Designing a minibinder against a Filimonas receiver domain

A phenylalanine on one of the target's helices stands out at this site, a hydrophobic surface bordered by aspartate-rich loops. The target is a response regulator receiver domain-containing protein from Filimonas, possibly just one domain of it. All structures and changes in binding here come from computation, not experiment.

Target sequence: MSKKQMACIIDDDQVYVFGVKKLIQFYDFCSDVLTFKNGEEALDYLDPRKACSDLLPEVIMVDINMPVMDGWEFLDNFVKMTPTLSRKITVYVVSSSLRQDDMEKAKNYSEVTDYIVKPVNFENLKQILSA

Starting binder: QDEVEEAMDELDREFEELKRKARENPEVAKDIIKKAFDAMLKLMARHSQERRRSPGKESSSGTVELEIRVLRELKNYLKKPIRKIERLQ

This is the structural model for those sequences.
């Protein structure tokens, strides 16, 4: 049972998201992919469904720089939600930022497994979604 | 909007053709497809970095134009691995 995950991508770059979804679909890395263009849309989906484990993603890939609600604001709100989640959700920050401050800031979130500099590649997605 | 969706549909048809070729010749296609996806994601990341240098949320016309250009470039790029798999069948 190493496949069959619902993944979530929070990123406002619709071309990048489209390409990542196509790679995931092509290799059948997971069964479903949720996409949101900012942190607010993602939270609006997750919060009312926190007790419904089969409606929650197993993995979130969140970008930092987004309009409306950025990735840090999303994470600040997401961590308040985690004690009540009916499913463990593994979080990856995926960003084009090479700033050391951003990488260090991600380490302050115990919910964040890793910081990946864009672009994700085949091996990244295989390890994230198939492990 | 509608133009971005059209460009995505065109690219999606190339993905479906690539998928079909991969099913016909899985061992031949394996490395070719992995390299093609990695190159495609690099191109998309370059586009994402260009968007970040101008983080204005309402700059819709320039953003749409860049998105269409990237999608068309990706579509043309995918024709090469498809033809390579065909030649090696």
């Amino acid at each position: 049972m190493s496949k069959k995950q619902m993944a979530c991508i929070i990123d406002d770059d619709q071309v990048y998201v489209f390409g990542v979804k196509k790679l995931i679909q092509f290799y059948d890395f997971c069964s479903d992919v949720l996409t949101f263009k900012n942190g607010e849309e993602a939270l609006d989906y997750l919060d009312p469904r926190k007790a419904c484990s089969d409606l929650l993603p197993e993995v979130i890939m969140v970008d930092i720089n987004m309009p409306v609600m950025d990735g840090w604001e999303f994470l600040d709100n997401f961590v308040k939600m985690t004690p009540t989640l009916s499913r463990k959700i593994t979080v990856y920050v995926v960003s084009s930022s090479l700033r050391q401050d951003d990488m260090e800031k991600a380490k302050n979130y115990s919910e964040v497994t890793d910081y990946i500099v864009k672009p994700v590649n085949f091996e990244n997605l295989k390890q994230i979604l198939s492990a | 909007q509608d133009e971005v969706e059209e460009a995505m549909d065109e690219l999606d048809r190339e993905f479906e053709e690539l998928k079909r070729k991969a099913r016909e010749n899985p061992e031949v296609a394996k490395d070719i497809i992995k390299k093609a996806f990695d190159a495609m994601l690099k191109l998309m990341a370059r586009h994402s970095q260009e968007r970040r240098r101008s983080p204005g949320k309402e700059s819709s016309s320039g953003t749409v134009e860049l998105e269409i250009r990237v999608l068309r470039e990706l579509k043309n790029y995918l024709k090469k691995p498809i033809r390579k798999i065909e030649r090696l069948q």

The binder has 89 residues and three helices, with helix 2 making most of the contacts. Each mutant is built on the baseline, the best design so far, and compared with it.

Problem: What does Leu11Ile/Phe37Asn/Arg51Glu do to the starting binder?

Solution: The modelled interface deteriorates sharply. Ile11 still touches target Phe18, but Asn37 loses the phenylalanine's contacts with target Lys22 and Phe26, despite hydrogen bonding to Tyr27. Glu51 gives up the arginine's salt bridges to target Asp12 and Asp13, and a negative charge probably suits that loop poorly.

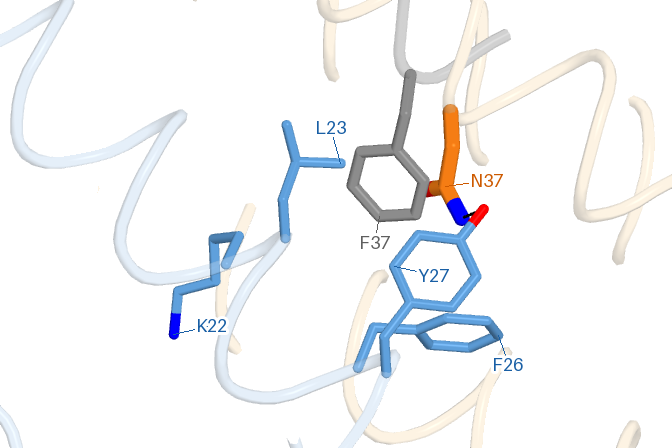
Phe37Asn beside target Lys22, Leu23, Phe26 and Tyr27, with the old side chain gray, the new one orange and target residues blue. Here and below, any dashes link polar atoms that lie close in one sampled model; only those that persist from model to model count as bonds in the text.

Problem: How does Phe15Leu/Met44Gly compare?

Solution: Predicted binding is essentially unchanged, and the baseline stays. Leu15 in helix 1 keeps the contact with target Lys22. Gly44 in helix 2 loses the methionine's packing against target Val15, Tyr16 and Gly19, and the contacts do not explain why this costs so little.

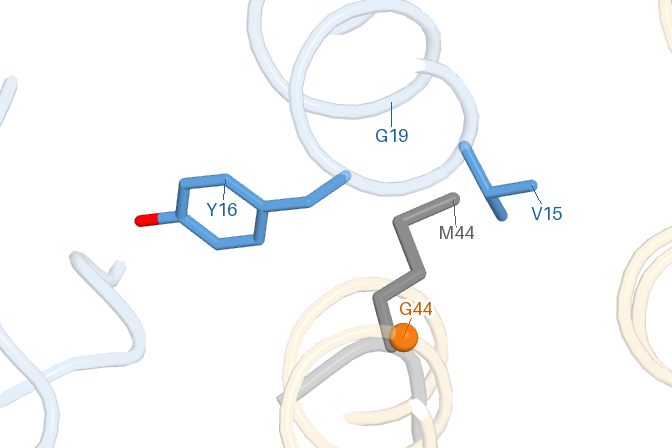
Met44Gly with target Val15, Tyr16 and Gly19.

Problem: What follows from Ala45Gly/Asn76Pro?

Solution: This mutant outperforms in silico and becomes the baseline. Ala45 rests on target Lys118 and Pro119, whereas glycine only grazes Pro119. Position 76 in helix 3 has no lasting target contact either way. Binder Val70 now reaches target Val15, so the helices may settle differently, but the cause is unclear.

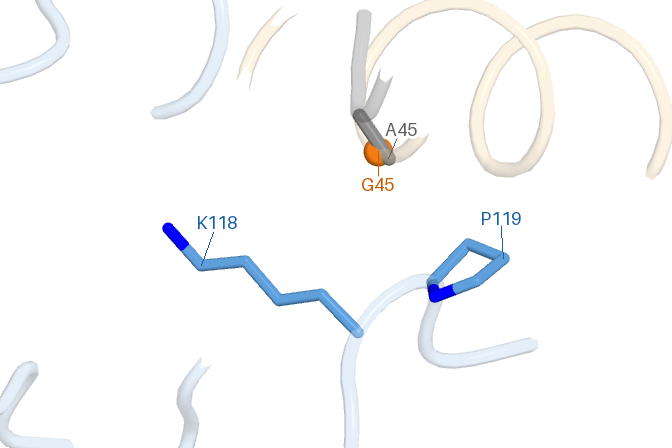
Ala45Gly with target Lys118 and Pro119.

Problem: What is the effect of Leu11Thr/Ser48Asn?

Solution: The mutant is a poorer predicted binder. Thr11 still meets target Phe18, though with less hydrophobic surface than leucine. Asn48 keeps the serine's hydrogen bond to target Asp13 but trades the one to Lys118 for Ser96. Either replacement could be responsible.

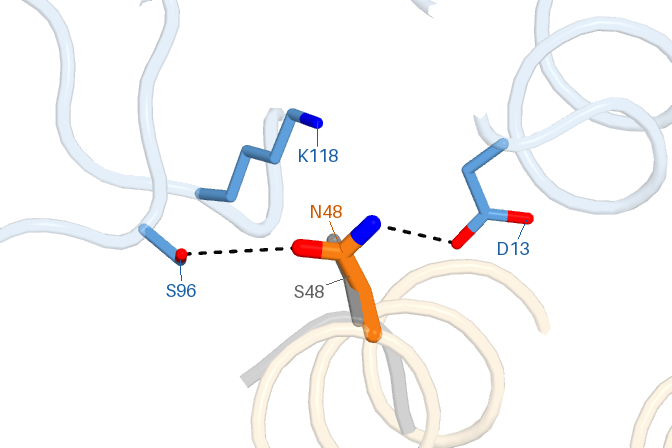
Ser48Asn with target Asp13, Ser96 and Lys118.

Problem: How does Leu11Glu/Val70Ile/Leu71Pro fare?

Solution: It is expected to be a much weaker binder, and no reliable binding arrangement emerges. In the baseline, Leu11 lies against target Phe18, while Val70 and Leu71 cover target Val15. A charge on this greasy patch and a proline within helix 3 are both plausible causes.

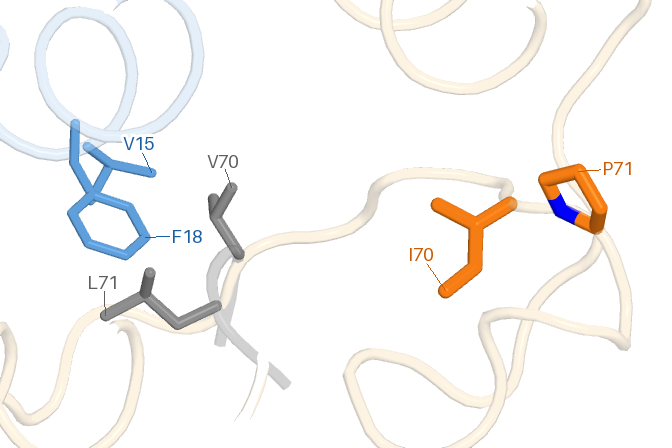
Leu71Pro and Val70Ile overlaid on the earlier design's pose, near target Val15 and Phe18.

Problem: What happens with Met44Leu/Arg51Tyr?

Solution: The mutant performs about equally in silico and is not kept. Leucine takes over the methionine's packing on target Val15, Tyr16 and Gly19. Tyr51 loses the salt bridges to target Asp12 and Asp13, but lies against both and hydrogen bonds to Asp12, apparently an even exchange.

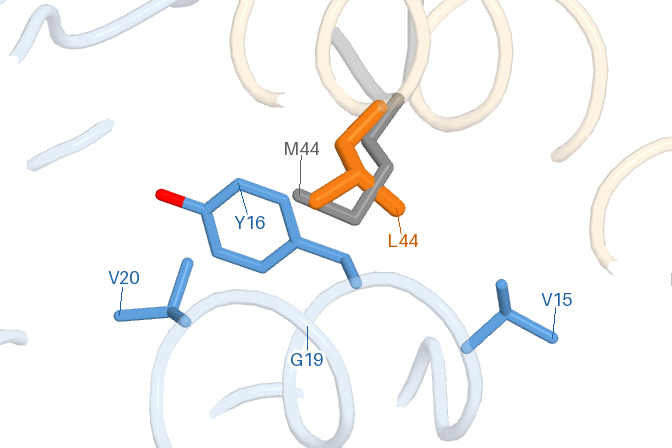
Met44Leu with target Val15, Tyr16, Gly19 and Val20.

Problem: What does Gln49Ala/Arg52Lys change?

Solution: The modelled interface improves, and both replacements carry forward. Position 49 only brushes target Ser96 before and after. Arg52 simply leans on target Asn65, whereas Lys52 forms salt bridges with target Asp11, Asp12 and Asp63 and hydrogen bonds to the Asn65 backbone. Its compact charged tip probably fits this acidic cluster, despite the nearby positive charge of target Lys118.

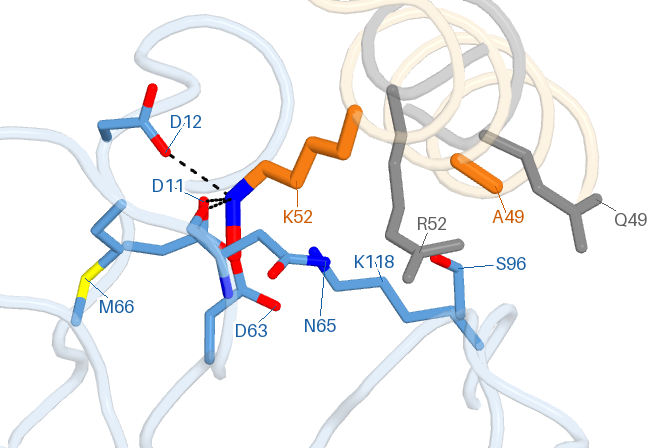
Arg52Lys and Gln49Ala with target Asp11, Asp12, Asp63, Asn65 and Ser96.

Problem: How does Met8Lys/Leu11Pro/Arg53Met compare?

Solution: It underperforms severely in silico, leaving the binder's placement uncertain. Baseline Met8 contacts target Gln14, Val15 and Phe18, and Leu11 shares Phe18, while Arg53 hardly reaches the target. Putting a charge and a proline into helix 1 likely disrupts this packing.

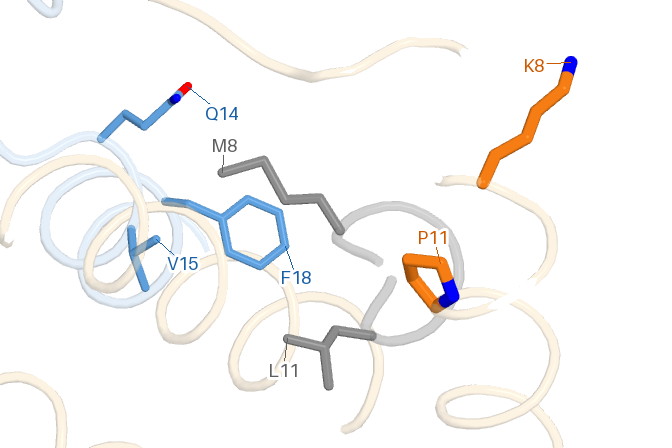
Met8Lys and Leu11Pro superimposed on the earlier design's pose, beside target Gln14, Val15 and Phe18.

Problem: What comes of Phe37Gly/Met44Ser?

Solution: The result is a far poorer predicted binder. Gly37 gives up the ring's packing on target Leu23, Phe26 and Tyr27, and Ser44 keeps target Tyr16 but loses Gly19. Since glycine at 44 is tolerated in an earlier mutant, suspicion falls on Gly37, which may also loosen helix 2, or on the combination.

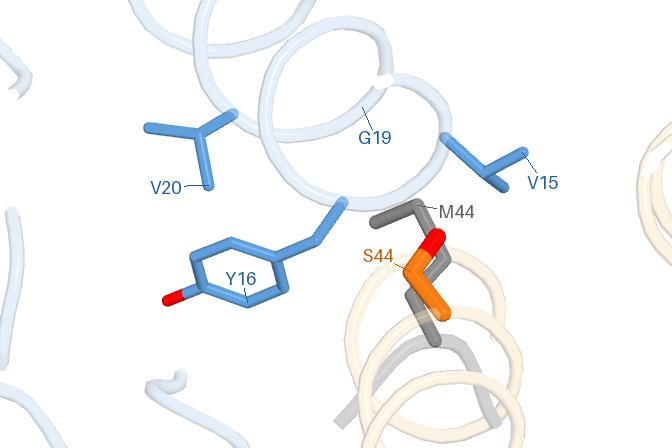
Met44Ser with target Val15, Tyr16, Gly19 and Val20.

Problem: What does Met44Leu/Arg51Tyr/Pro55Arg do?

Solution: This mutant is expected to be a stronger binder and becomes the baseline. Leu44 and Tyr51 make the same contacts as in their earlier pairing. Pro55, in the loop after helix 2, has no steady partner, but Arg55 forms a salt bridge with target Asp12, hydrogen bonds to Asn65 and lies against Met66 and Pro67. The other replacements are neutral together on an earlier baseline, so arginine probably supplies the gain.

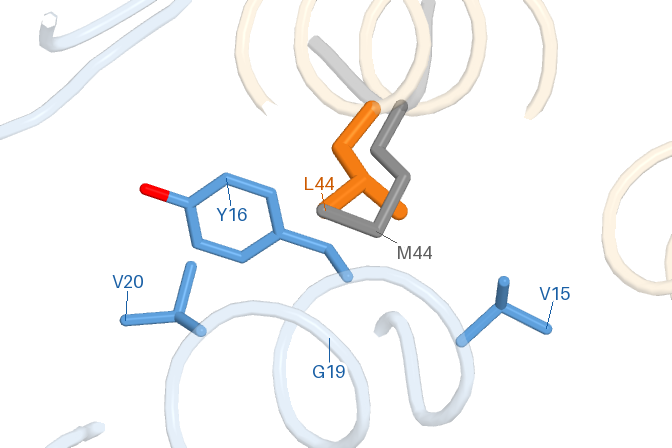
Met44Leu alongside target Val15, Tyr16, Gly19 and Val20.

Problem: How does Met8Phe/Arg55Ala fare?

Solution: The modelled interface deteriorates. Phe8 retains the methionine's contacts with target Gln14, Val15 and Phe18, although binder Leu71 slips off Phe18. Ala55 loses all of the arginine's interactions, including the salt bridge to target Asp12, which is the likelier cost.

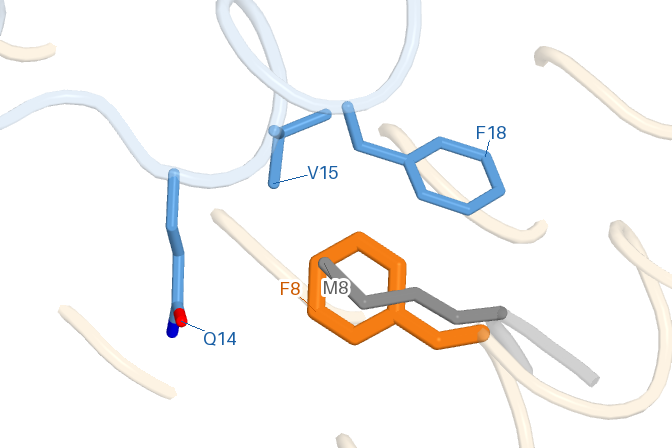
Met8Phe with target Gln14, Val15 and Phe18.

Problem: What is the effect of Leu11Lys/Lys42Leu?

Solution: A much weaker binder is expected, with no dependable model of the complex. Baseline Leu11 sits on target Phe18 and Lys42 on target Pro119. Lysine at 11 may be a poor partner for the aromatic ring, though Leu42 cannot be cleared.

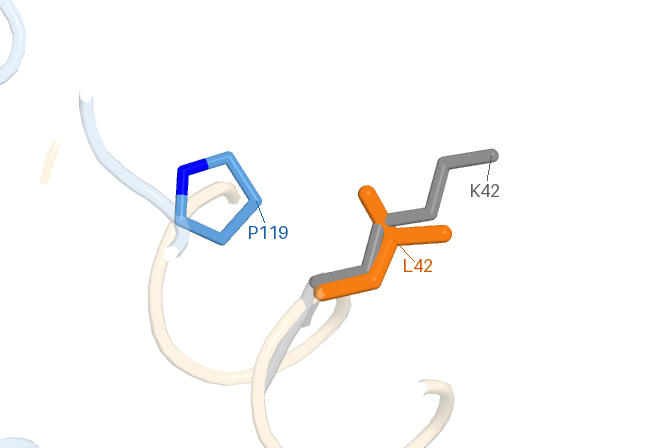
Lys42Leu beside target Pro119.

Problem: What follows from Tyr51Phe/Lys52Asn?

Solution: The mutant underperforms in silico. Phe51 still lies against target Asp12 and Asp13 but lacks the hydroxyl for hydrogen bonding. Asn52 exchanges the lysine's salt bridges for a hydrogen bond to target Ser96. Both changes plausibly leave the acidic loops less well satisfied.

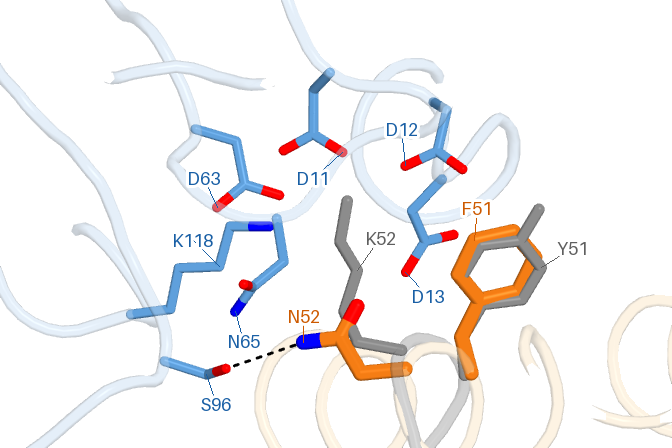
Lys52Asn and Tyr51Phe with target Asp11, Asp12, Asp13, Asp63 and Ser96.

Problem: How does Met8Ile/Lys52Glu compare?

Solution: The modelled interface deteriorates greatly. Ile8 holds target Phe18 but loses Gln14 and Val15. Glu52 still touches target Asn65, but the salt bridges vanish, and its negative charge is probably unwelcome near the aspartates.

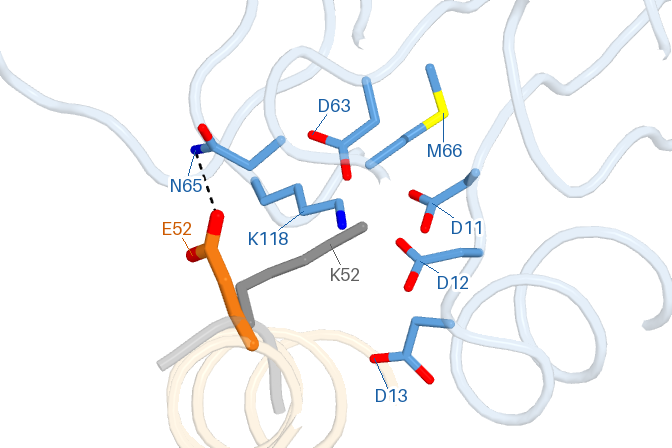
Lys52Glu with target Asp11, Asp12, Asp63 and Asn65.

Problem: What happens with Phe37Leu/His47Phe/Arg55Met?

Solution: This is a much poorer predicted binder. Leu37 keeps target Leu23 and Tyr27 and trades Phe26 for Phe29 and Phe122. Phe47 loses the histidine's hydrogen bond to target Asp13, and Met55 finds no lasting partner. Losing Arg55 probably contributes, though the shares cannot be separated.

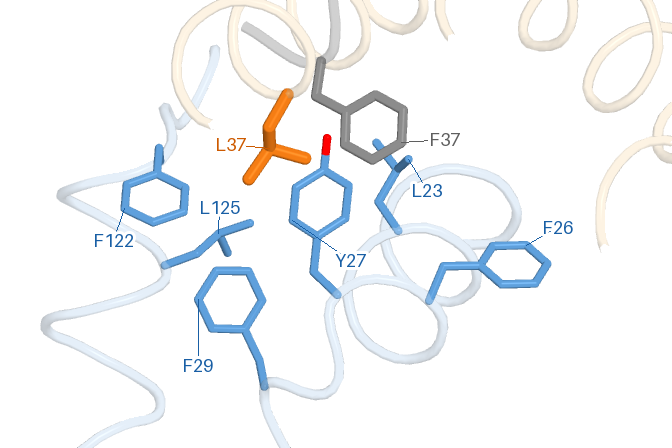
Phe37Leu with target Leu23, Phe26, Tyr27, Phe29 and Phe122.

Problem: What does Asp12Glu/Phe37Ala/His47Gly change?

Solution: It outperforms in silico, and all three replacements enter the baseline. Binder Glu12 keeps the salt bridge to target Lys22 and adds packing against it. Ala37 retains only target Tyr27, and Gly47 gives up the hydrogen bond to target Asp13. Meanwhile, binder Met40 reaches target Leu23, Leu41 reaches target Phe122, and Lys34 pairs with target Glu123. Smaller side chains may let helix 2 settle closer, so lost bulk at 37 alone does not explain the earlier setbacks.

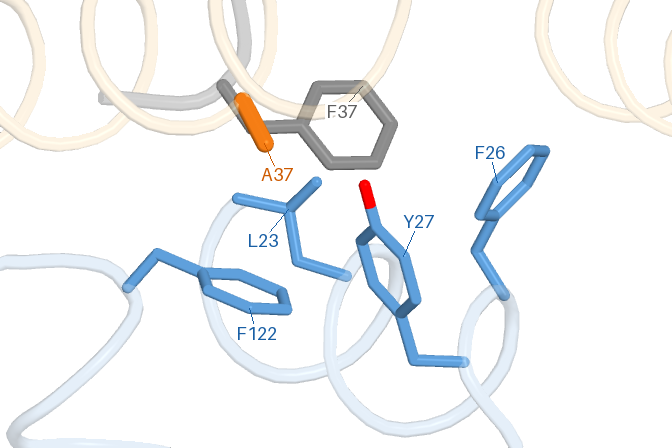
Phe37Ala with target Leu23, Phe26, Tyr27 and Phe122.

Problem: How does Glu12Arg/Arg55Thr fare?

Solution: It underperforms heavily in silico, with no trustworthy docking arrangement. In the baseline, binder Glu12 pairs with target Lys22, and Arg55 with target Asp12. The replacements remove both charge pairings, and Arg12 would probably repel the lysine.

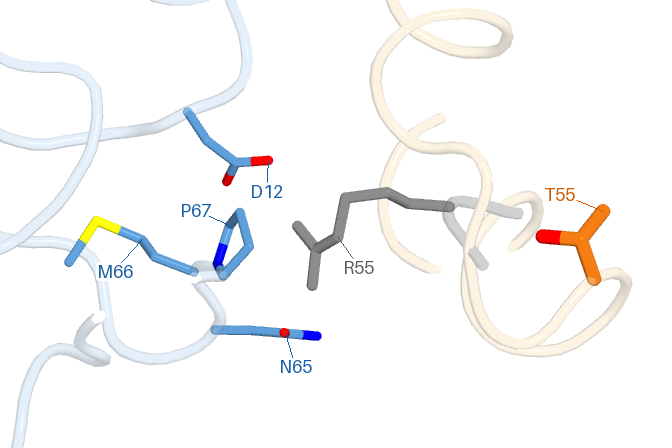
Arg55Thr placed on the earlier design's pose, near target Asp12, Asn65, Met66 and Pro67.

Problem: What comes of Ile33Arg/Leu44Pro/Ala49Asn?

Solution: The mutant is expected to bind far more weakly, and its position on the target is unresolved. Baseline Ile33 contacts target Phe26, Leu44 covers target Val15, Tyr16 and Gly19, and Ala49 is peripheral. Proline could distort helix 2, while arginine puts a charge at a hydrophobic contact.

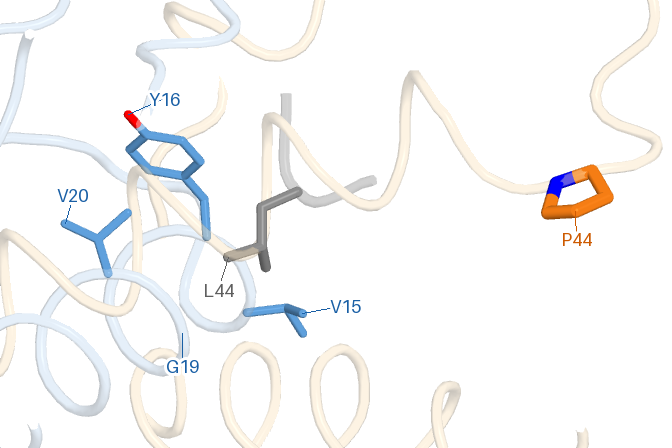
Leu44Pro overlaid on the earlier design's pose, beside target Val15, Tyr16, Gly19 and Val20.

Problem: What does Lys52Glu/Arg55Glu do?

Solution: A poorer predicted binder results. Glu52 hydrogen bonds to target Asn65 and Ser96 but loses the salt bridges, and Glu55 brings its negative charge close to target Asp12. The drop is smaller than with Met8Ile/Lys52Glu, hinting that Ile8 adds to that loss, although the baselines differ.

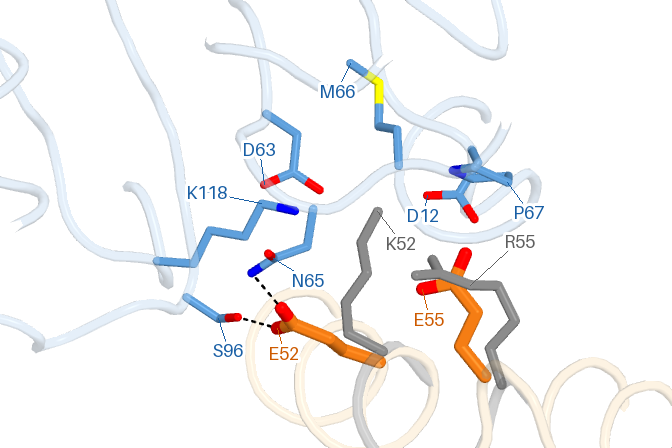
Lys52Glu and Arg55Glu with target Asp12, Asp63, Asn65 and Ser96.

The best design is the baseline reached with Asp12Glu/Phe37Ala/His47Gly, which also carries Met44Leu/Ala45Gly/Gln49Ala/Arg51Tyr/Arg52Lys/Pro55Arg/Asn76Pro. It is a far better predicted binder than the start, with a confidently modelled interface.

Final binder: QDEVEEAMDELEREFEELKRKARENPEVAKDIIKKAADAMLKLLGRGSAEYKRSRGKESSSGTVELEIRVLRELKPYLKKPIRKIERLQ

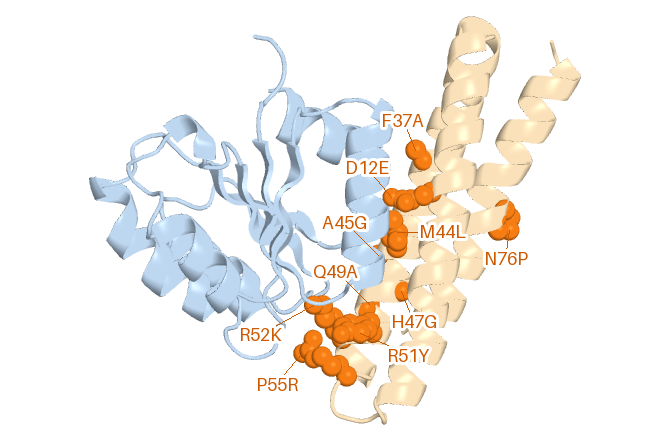
The whole final complex, with the target pale blue, the binder pale orange and side chains that differ from the start as orange spheres.

The predictions favor hydrophobic cover for the target's helices: binder Met8, Leu11, Val70 and Leu71 around target Val15 and Phe18, and binder Phe15, Ile33, Met40 and Leu41 along target Leu23, Phe26 and Phe122. Position 44 accepts methionine, leucine or even glycine, and the best design has small residues at 37, 45, 47 and 49.

At the edges, they favor complementary chemistry: Lys52 and Arg55 against the target's acidic loops, tyrosine or arginine at 51, Ser48 near target Lys118, and binder Glu12 opposite target Lys22. They disfavor acidic side chains facing the aspartates, charges beside target Phe18, and prolines at helical contact positions. Because every mutant combines replacements, these preferences remain inferences.